A methionine on a helix of the HD domain-containing protein from Slackia marks this binding site, its nonpolar side chain lying among polar and charged neighbors. The binder is a 76-residue minibinder that meets the site with its helices 1 and 4.

Target sequence: MPAVDAIRRHPDFVDHMKRIHRAELSREFCCHGIDHLLDVARIAYIRVLERKMPFRKETVYAAALLHDLGKAEQYEHGEPHEVAGARVATNILMDIDGFSALEKTAIVAAVAQHRCFADDASPLGKLLYEADKVSRPCYACVARERCDWLPEKMNVGIKI

Starting binder sequence: SEIERLRRALQEAERLLVAFALGQARRHRARAIAFLERNVPPEEAERARREPDPMRLLAMVMEAGDKLRDRLRALQ

Structure prediction before any mutation:
């Protein structure tokens, strides 16, 4: 996926991932590295295929890769990462040729919406929220007893 | 300078894109149309004034932003 590879190599993507990694050096659980982003992408795209949703693989992977970049600003300044992430995603996507303007706006909207279950959230935004939630391996987490999630939110089994 | 003008226009595009993505399209429609009137040919601005779909209007803002970024890159 050349357009997705271009996102991953973008200087702002690399910079934000480094800043997130630095902020999470002592974090015991639910880190936001490349493995998490790709897990969300794979779960989301499996659901696209099962539900026959009209999204390209590249659009889903782009949304997943971009969705947590705002964590850098959240850790550093307390800005909500979905707001900062939408801004960062916009700037990265303006440098990327492999998406239509409509696809780019859908991706930015999905990044902005991945933290909330709102009635007006786009189909891609709802998909991203769902995939992010089920991606957490709570059933195998060594820090589960110290986790700040409510027990009813935890994934007690393996989900896709 | 032209570089500074392009940077300010890109910042405006970014703010509009984020605001629409946060579900604030009705509050910011007039600002998006005014931005396009300043930054795209008149016939494209007229299409924007007739566009009822906020996601299609946002795509027009994104396309304008892509062109502004290309122009800024060419000057640097």
């Amino acid at each position: 996926m050349p357009a997705v590879d271009a996102i991953r190599r973008h200087p702002d993507f690399v910079d934000h991932m480094k800043r997130i990694h630095r902020a999470e050096l002592s974090r015991e659980f639910c880190c936001h590295g490349i493995d998490h982003l790709l897990d969300v992408a794979r779960i989301a795209y499996i659901r696209v295929l099962e539900r026959k949703m009209p999204f390209r693989k590249e659009t889903v992977y782009a949304a997943a890769l971009l969705h947590d970049l705002g964590k850098a600003e959240q850790y550093e300044h307390g800005e909500p990462h979905e707001v900062a992430g939408a801004r960062v995603a916009t700037n990265i996507l303006m440098d990327i040729d492999g998406f239509s303007a409509l696809e780019k706006t859908a991706i930015v909207a999905a990044v902005a919406q991945h933290r909330c279950f709102a009635d007006d959230a786009s189909p891609l935004g709802k998909l991203l929220y769902e995939a992010d939630k089920v991606s957490r391996p709570c059933y195998a987490c060594v820090a589960r007893e110290r986790c700040d999630w409510l027990p009813e939110k935890m994934n007690v089994g393996i989900k896709i | 300078s032209e570089i500074e003008r392009l940077r300010r226009a890109l910042q405006e595009a970014e703010r509009l894109l984020v605001a629409f993505a946060l579900g604030q399209a009705r509050r910011h429609r007039a600002r998006a149309i005014a931005f396009l009137e300043r930054n795209v040919p008149p016939e494209e601005a007229e299409r924007a004034r007739r566009e009822p779909d906020p996601m299609r209007l946002l795509a027009m803002v994104m396309e304008a932003g892509d062109k502004l970024r290309d122009r800024l890159r060419a000057l640097q």

All structures and binding effects here are computed, and none has been tested experimentally. Each candidate makes one swap in the running best, which at first is the starting design. The methionine is target Met94, and every residue numbered 82 or higher likewise belongs to the target, while the lower numbers mentioned belong to the binder.

## Candidate 1: Leu17 to Gln

Predicted binding after swapping Leu17 to Gln is greatly reduced. Leu17, on helix 1, rests against target Thr90, and with glutamine the binder has no reliably modeled placement. A polar amide probably fits poorly here, since it may give up water without finding hydrogen-bond partners.

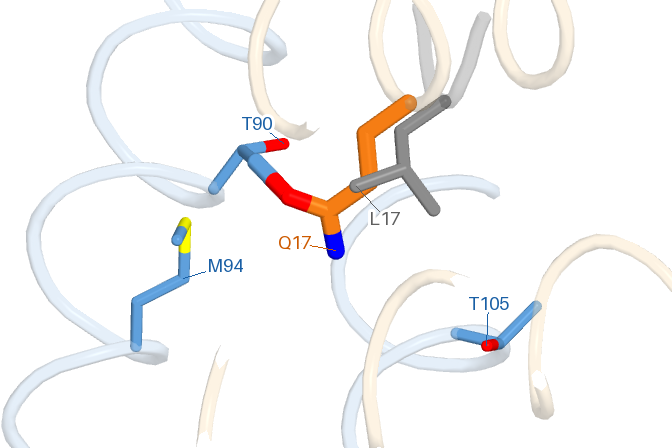
Leu17 to Gln, with the old side chain in gray, the new one in orange, and target Thr90, Met94 and Thr105 in blue. Throughout, dashed lines are the polar contacts of just the one model drawn; some don't hold up in repeat predictions, and the text doesn't count them.

## Candidate 2: Arg69 to Tyr

Arg69 to Tyr sharply weakens modeled binding. From helix 4, the arginine hydrogen-bonds to target Asn91 and forms a salt bridge with Asp95. The tyrosine variant yields no dependable complex, perhaps because a stiff, neutral ring cannot reproduce those polar links.

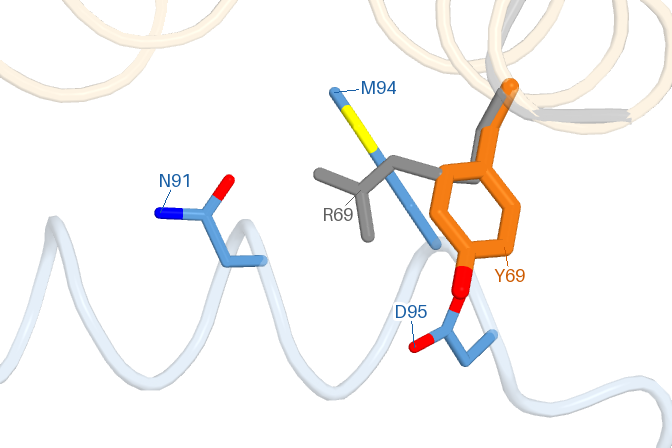
Arg69 to Tyr, overlaid on the earlier pose, with target Asn91, Met94 and Asp95.

## Candidate 3: Glu14 to Tyr

For Glu14 to Tyr, the computed verdict is neutral. This helix 1 position trades contact with target Arg87 and a hydrogen bond to Asn91 for packing against Thr90 and Met94. Contacts come and go elsewhere too, and the gains and losses seem to cancel. Glu14 stays.

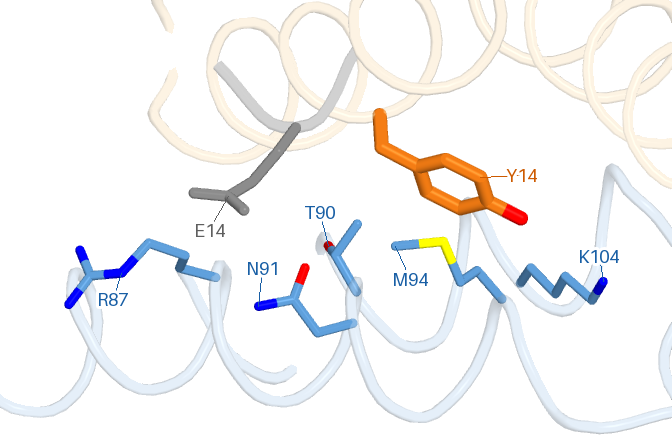
Glu14 to Tyr, with target Arg87, Thr90, Asn91 and Met94.

## Candidate 4: Met62 to Ser

Following Met62 to Ser, predicted binding falls steeply. Met62 reaches from helix 4 to target Met94, Ala101 and Lys104. Small, polar serine probably leaves that space unfilled, and the binder's position becomes uncertain.

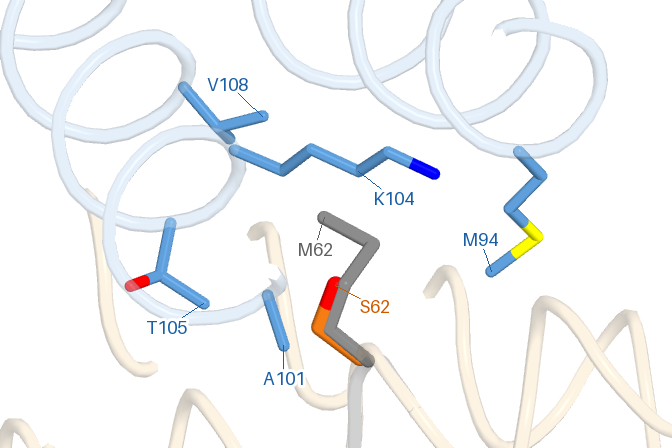
Met62 to Ser, overlaid on the earlier pose, with target Met94, Ala101, Lys104, Thr105 and Val108.

## Candidate 5: Arg69 to Thr

The affinity expected from Arg69 to Thr trails far behind that of the running best. No convincing bound arrangement emerges. Threonine can hydrogen-bond, but it is likely too short to reach arginine's partners, target Asn91 and Asp95, and its branched side chain is less suited to a helix.

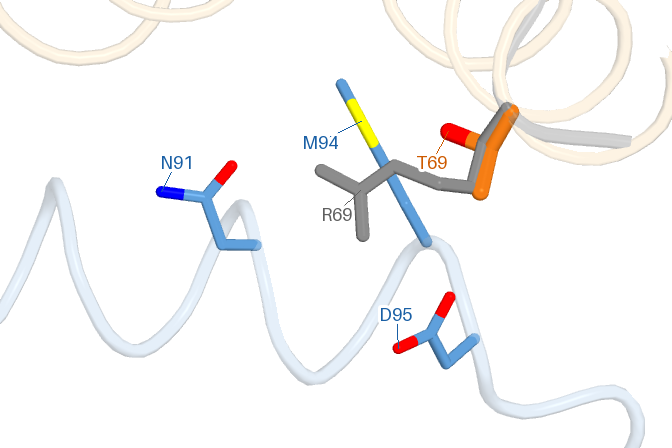
Arg69 to Thr, overlaid on the earlier pose, with target Asn91, Met94 and Asp95.

## Candidate 6: Glu63 to Tyr

Modeled binding after Glu63 to Tyr is reduced. Glu63, on helix 4, only grazes target Ala101, yet the variant cannot be placed with confidence. So slight a contact does not explain the loss.

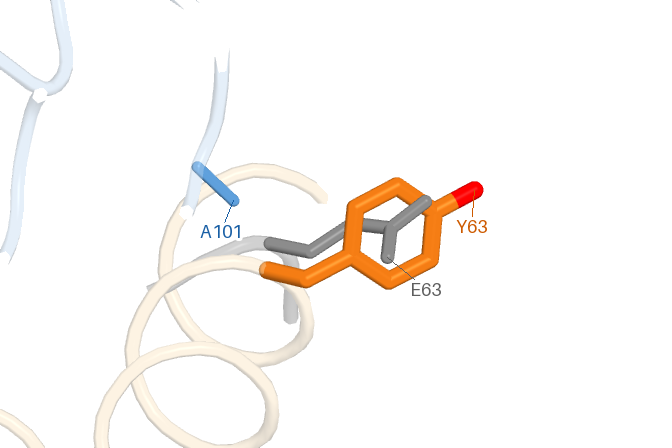
Glu63 to Tyr, with target Ala101.

## Candidate 7: Asp66 to Leu

Asp66 to Leu greatly strengthens predicted binding and gives a new running best. This helix 4 position gives up a salt bridge with target Lys104 to pack against Met94. Binder Leu10 and Glu14 also meet Met94, and Met55 reaches Ala109, while Glu14 leaves Arg87 and Asn91, and Ala59 leaves Ala101. Covering the methionine with nonpolar atoms appears to be worth more than the charge pair, which has to compete with water.

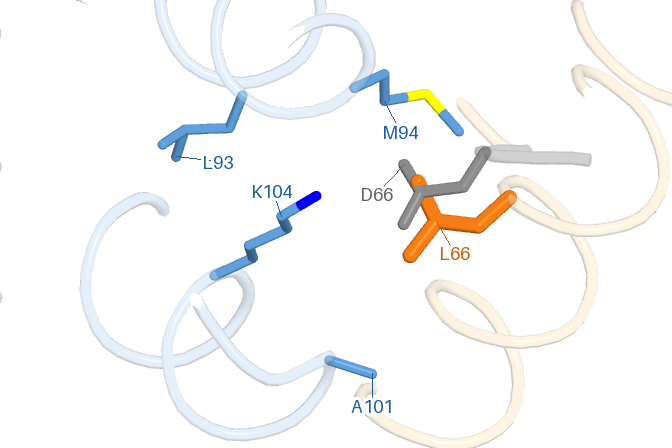
Asp66 to Leu, with target Leu93, Met94, Ala101 and Lys104.

## Candidate 8: Ala21 to Leu

The prediction for Ala21 to Leu is unfavorable. On helix 1, either side chain lies against target Val108 and Ala109, so leucine finds no new partner. Binder Met62 gains contact with Met94, but Leu17 loses Thr90, suggesting that the added bulk nudges the helix out of place.

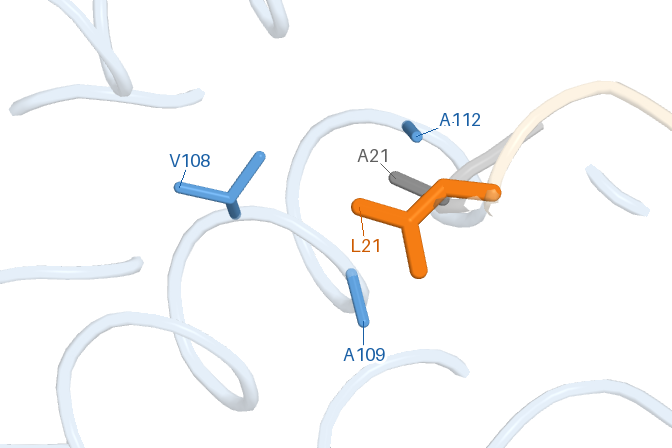
Ala21 to Leu, with target Val108, Ala109 and Ala112.

## Candidate 9: Val18 to Trp

Following Val18 to Trp, computed binding is reduced. The large indole meets the same target residues as valine, Ala86 and Arg87, while Leu10, two turns away on helix 1, loses Met94. A compact side chain may let this helix sit closer.

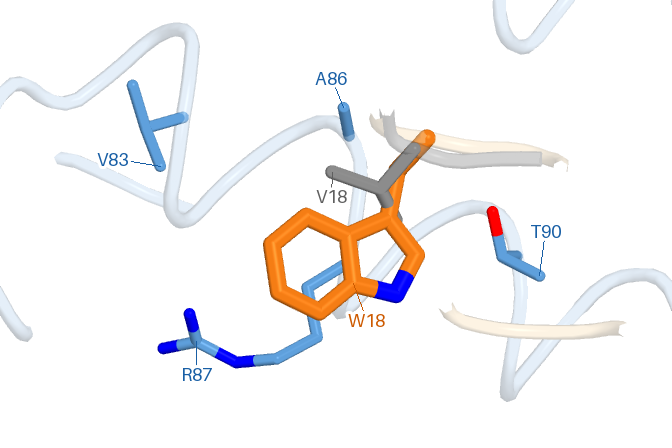
Val18 to Trp, with target Val83, Ala86, Arg87 and Thr90.

## Candidate 10: Arg69 to Leu

The predicted affinity with Arg69 to Leu is far below that of the running best. Arg69 now touches target Met94 and hydrogen-bonds to its backbone, despite the nearby positive charge of Lys104. Leucine removes that repulsion but gives no trustworthy complex. Together with the tyrosine and threonine results, this suggests a need for arginine's long reach and hydrogen-bonding tip.

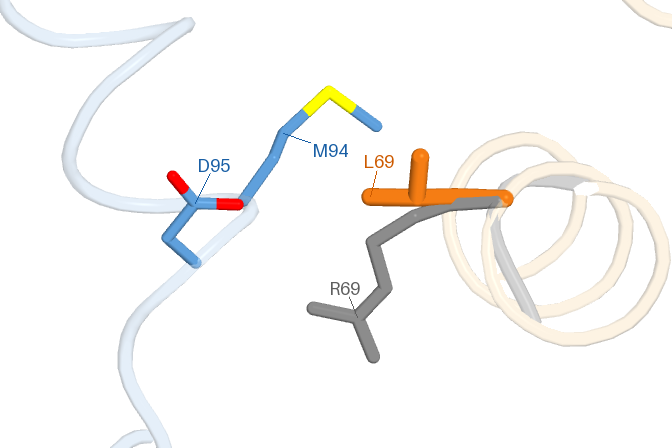
Arg69 to Leu, overlaid on the earlier pose, with target Met94 and Asp95.

## Candidate 11: Glu14 to Leu

Expected binding after Glu14 to Leu is about unchanged. Leucine leans on target Met94 as glutamate does, while binder Leu10 and Arg69 lose their packing against it. More nonpolar character alone seems to offer nothing here, and the swap is not kept.

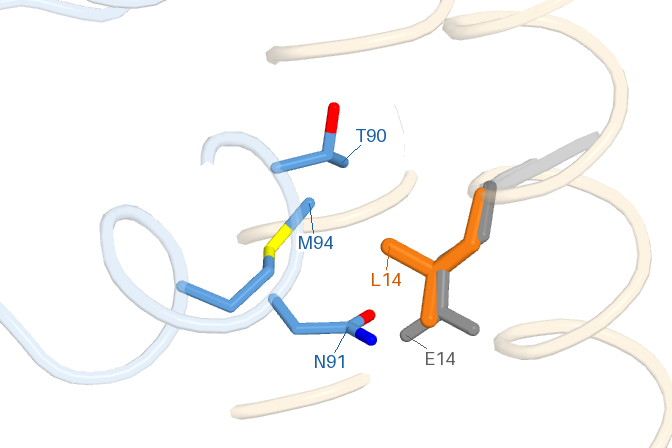
Glu14 to Leu, with target Thr90, Asn91 and Met94.

## Candidate 12: Glu14 to Lys

Glu14 to Lys strengthens modeled binding and is carried forward. Lysine lies along target Thr90 and Met94 and hydrogen-bonds to Asn91. Binder Met62 gains Met94, and Leu66 gains Ala101 and Lys104, although Arg69 loses its Met94 packing and Arg73 its salt bridge with Asp95. The likely advantage is a carbon chain for packing combined with a polar tip, since neither tyrosine nor leucine makes the Asn91 bond.

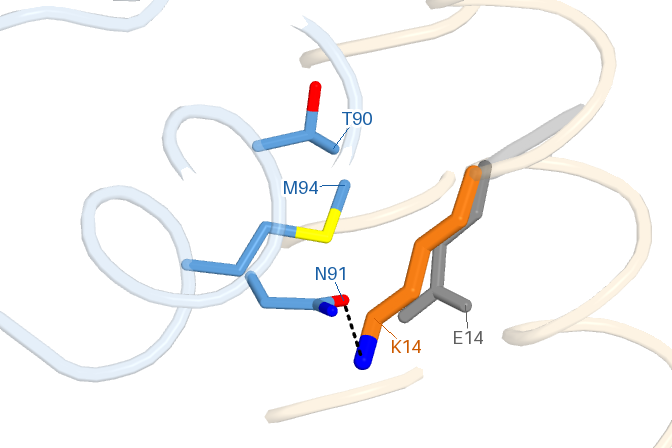
Glu14 to Lys, with target Thr90, Asn91 and Met94.

## Candidate 13: Leu10 to Asp

For Leu10 to Asp, the computed verdict is unfavorable. Leucine covers target Met94 from helix 1, whereas aspartate hardly reaches it, and binder Met62 loses it too. Arg69 regains Met94 packing and a salt bridge with Asp95, apparently too little to offset the lost nonpolar cover.

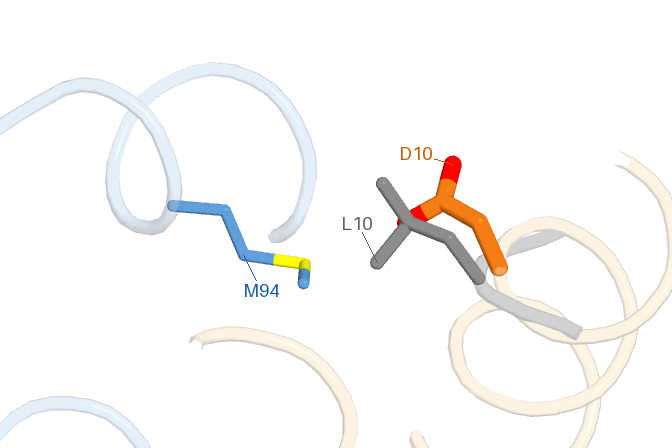
Leu10 to Asp, with target Met94.

## Candidate 14: Leu22 to Tyr

Following Leu22 to Tyr, predicted binding is essentially unaltered. Both side chains extend from helix 1 to target Glu82, Val83 and Ala112, and changes elsewhere are mixed. The ring seems to have room but adds no benefit, so Leu22 stays.

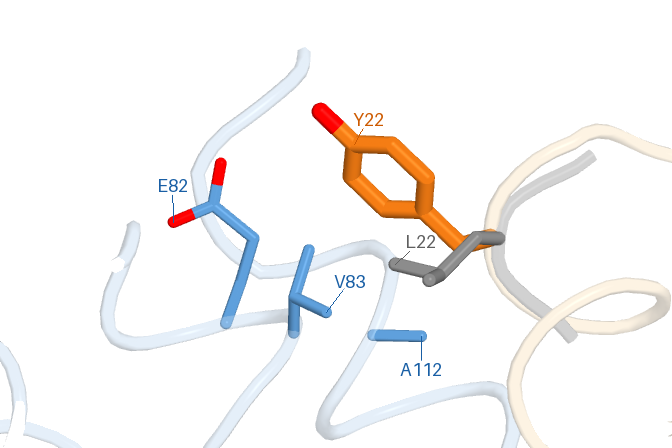
Leu22 to Tyr, with target Glu82, Val83 and Ala112.

## Candidate 15: Ala21 to Phe

The modeled affinity with Ala21 to Phe falls far short of the running best. Alanine touches target Val108 and makes a backbone hydrogen bond to Gln113. Phenylalanine adds Thr105 and Ala109 but loses that bond, and binder Leu22 loses Glu82. As with leucine here, bulk probably disturbs a close fit, even though the side chain touches more of the target.

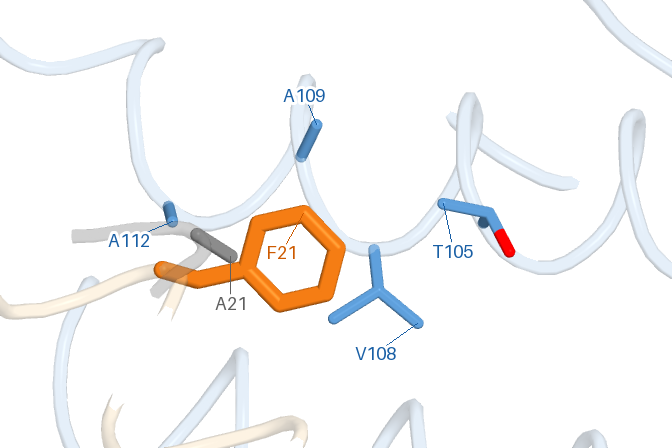
Ala21 to Phe, with target Thr105, Val108, Ala109 and Ala112.

## Candidate 16: Leu66 to Tyr

Predicted binding after Leu66 to Tyr is reduced. Leucine nestles among target Met94, Ala101 and Lys104, while tyrosine loses Met94 and only brushes the other two. New contacts elsewhere do not make up the difference. Like aspartate, tyrosine seems unable to supply leucine's close nonpolar fit against the methionine.

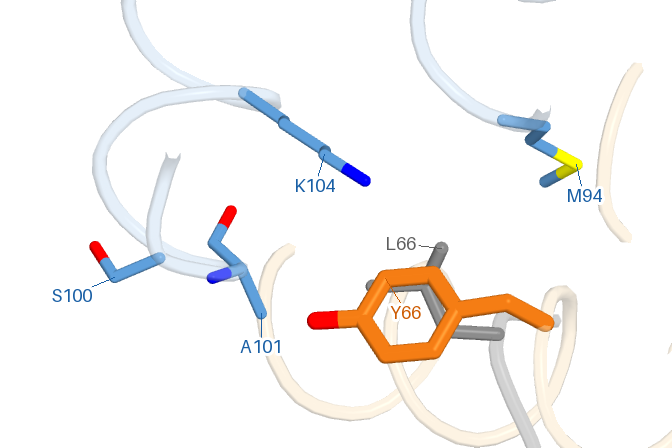
Leu66 to Tyr, with target Met94, Ser100, Ala101 and Lys104.

## Candidate 17: Leu22 to Asn

Leu22 to Asn leaves computed binding about the same and is not kept. Asparagine makes only faint contact with leucine's partners, target Glu82, Val83 and Ala112. Packing at this position therefore seems to contribute little.

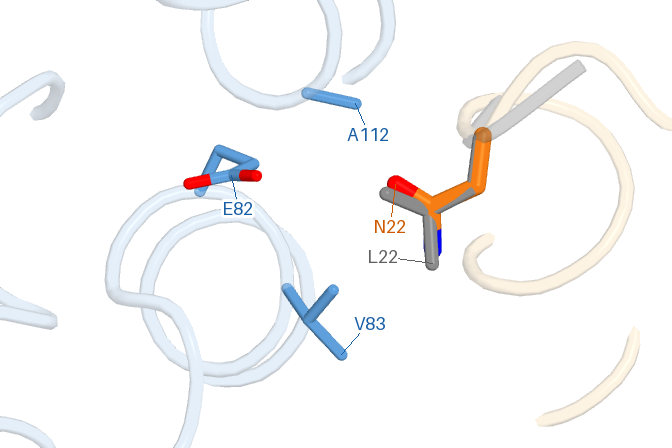
Leu22 to Asn, with target Glu82, Val83 and Ala112.

## Candidate 18: Leu58 to Phe

The prediction for Leu58 to Phe is favorable, and the swap joins the running best. Leucine presses on target Thr105 from helix 4, whereas phenylalanine only skims it. Binder Phe20 now meets Thr105 and Met55 shifts from Ala109 to Ala106, while Leu22 loses Ala112 and Arg73 loses a hydrogen bond to the Asp95 backbone. The ring's own contact does not explain the gain, which may come from repacking its neighbors.

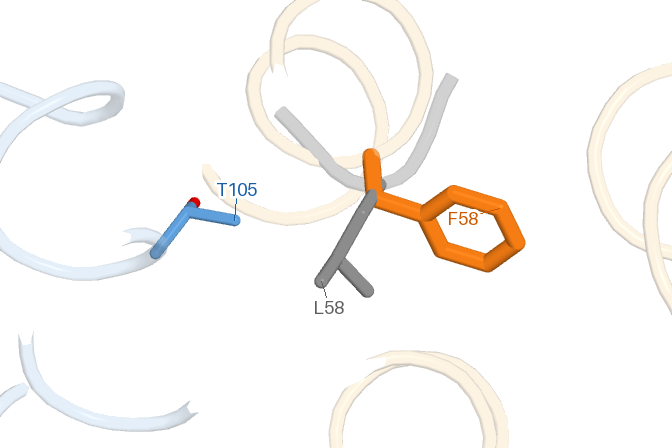
Leu58 to Phe, with target Thr105.

## Candidate 19: Leu17 to Ala

The affinity expected from Leu17 to Ala roughly equals that of the running best, so Leu17 stays. Packing against target Thr90 gives way to marginal contact with Thr90 and Val108, while binder Ala21, Met55 and Arg73 pick up contacts. Glutamine's penalty thus probably reflects its polarity more than the missing leucine, although that swap belongs to an earlier design.

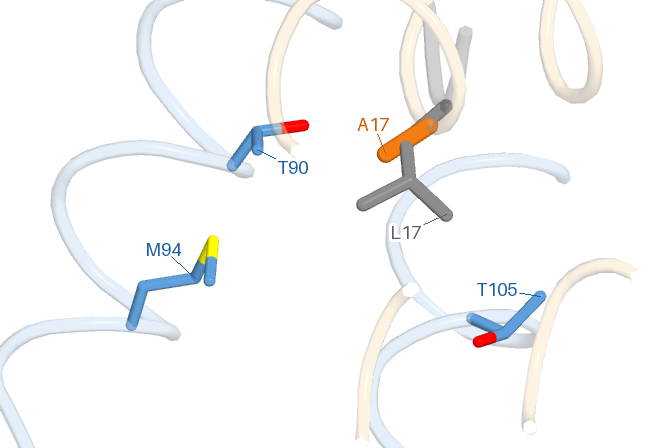
Leu17 to Ala, with target Thr90, Met94 and Thr105.

## The resulting design

The best design overall is candidate 18, which carries Glu14 to Lys, Leu58 to Phe and Asp66 to Leu. It is predicted to bind far better than the start, with a confidently modeled interface.

Final binder sequence: SEIERLRRALQEAKRLLVAFALGQARRHRARAIAFLERNVPPEEAERARREPDPMRLFAMVMEAGLKLRDRLRALQ

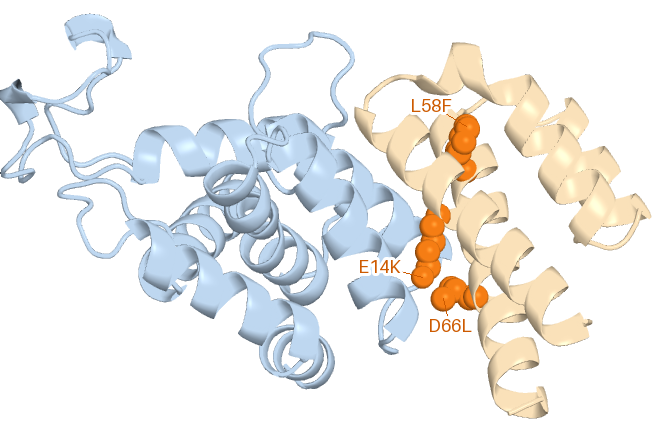
The final complex, with the target in pale blue, the binder in pale orange and the side chains that differ from the start as orange spheres.

## What this target wants

The predictions favor a nonpolar collar around target Met94, formed by binder Leu10, Met62 and Leu66. Beside it they favor long side chains with hydrogen-bonding tips: Lys14, which packs while reaching target Asn91, and Arg69, which bonds to the Met94 backbone and tolerates none of the replacements tried. Near target Thr105, they prefer phenylalanine to leucine at binder position 58, possibly through an indirect effect.

Along helix 1, the models favor compact residues at Val18 and Ala21. Position 17 accepts leucine or alanine, and position 22 tolerates aliphatic, aromatic and polar side chains. The changes they disfavor are short polar or acidic residues in the collar, glutamine at 17, tyrosine at 63 or 66, and added bulk at 18 or 21.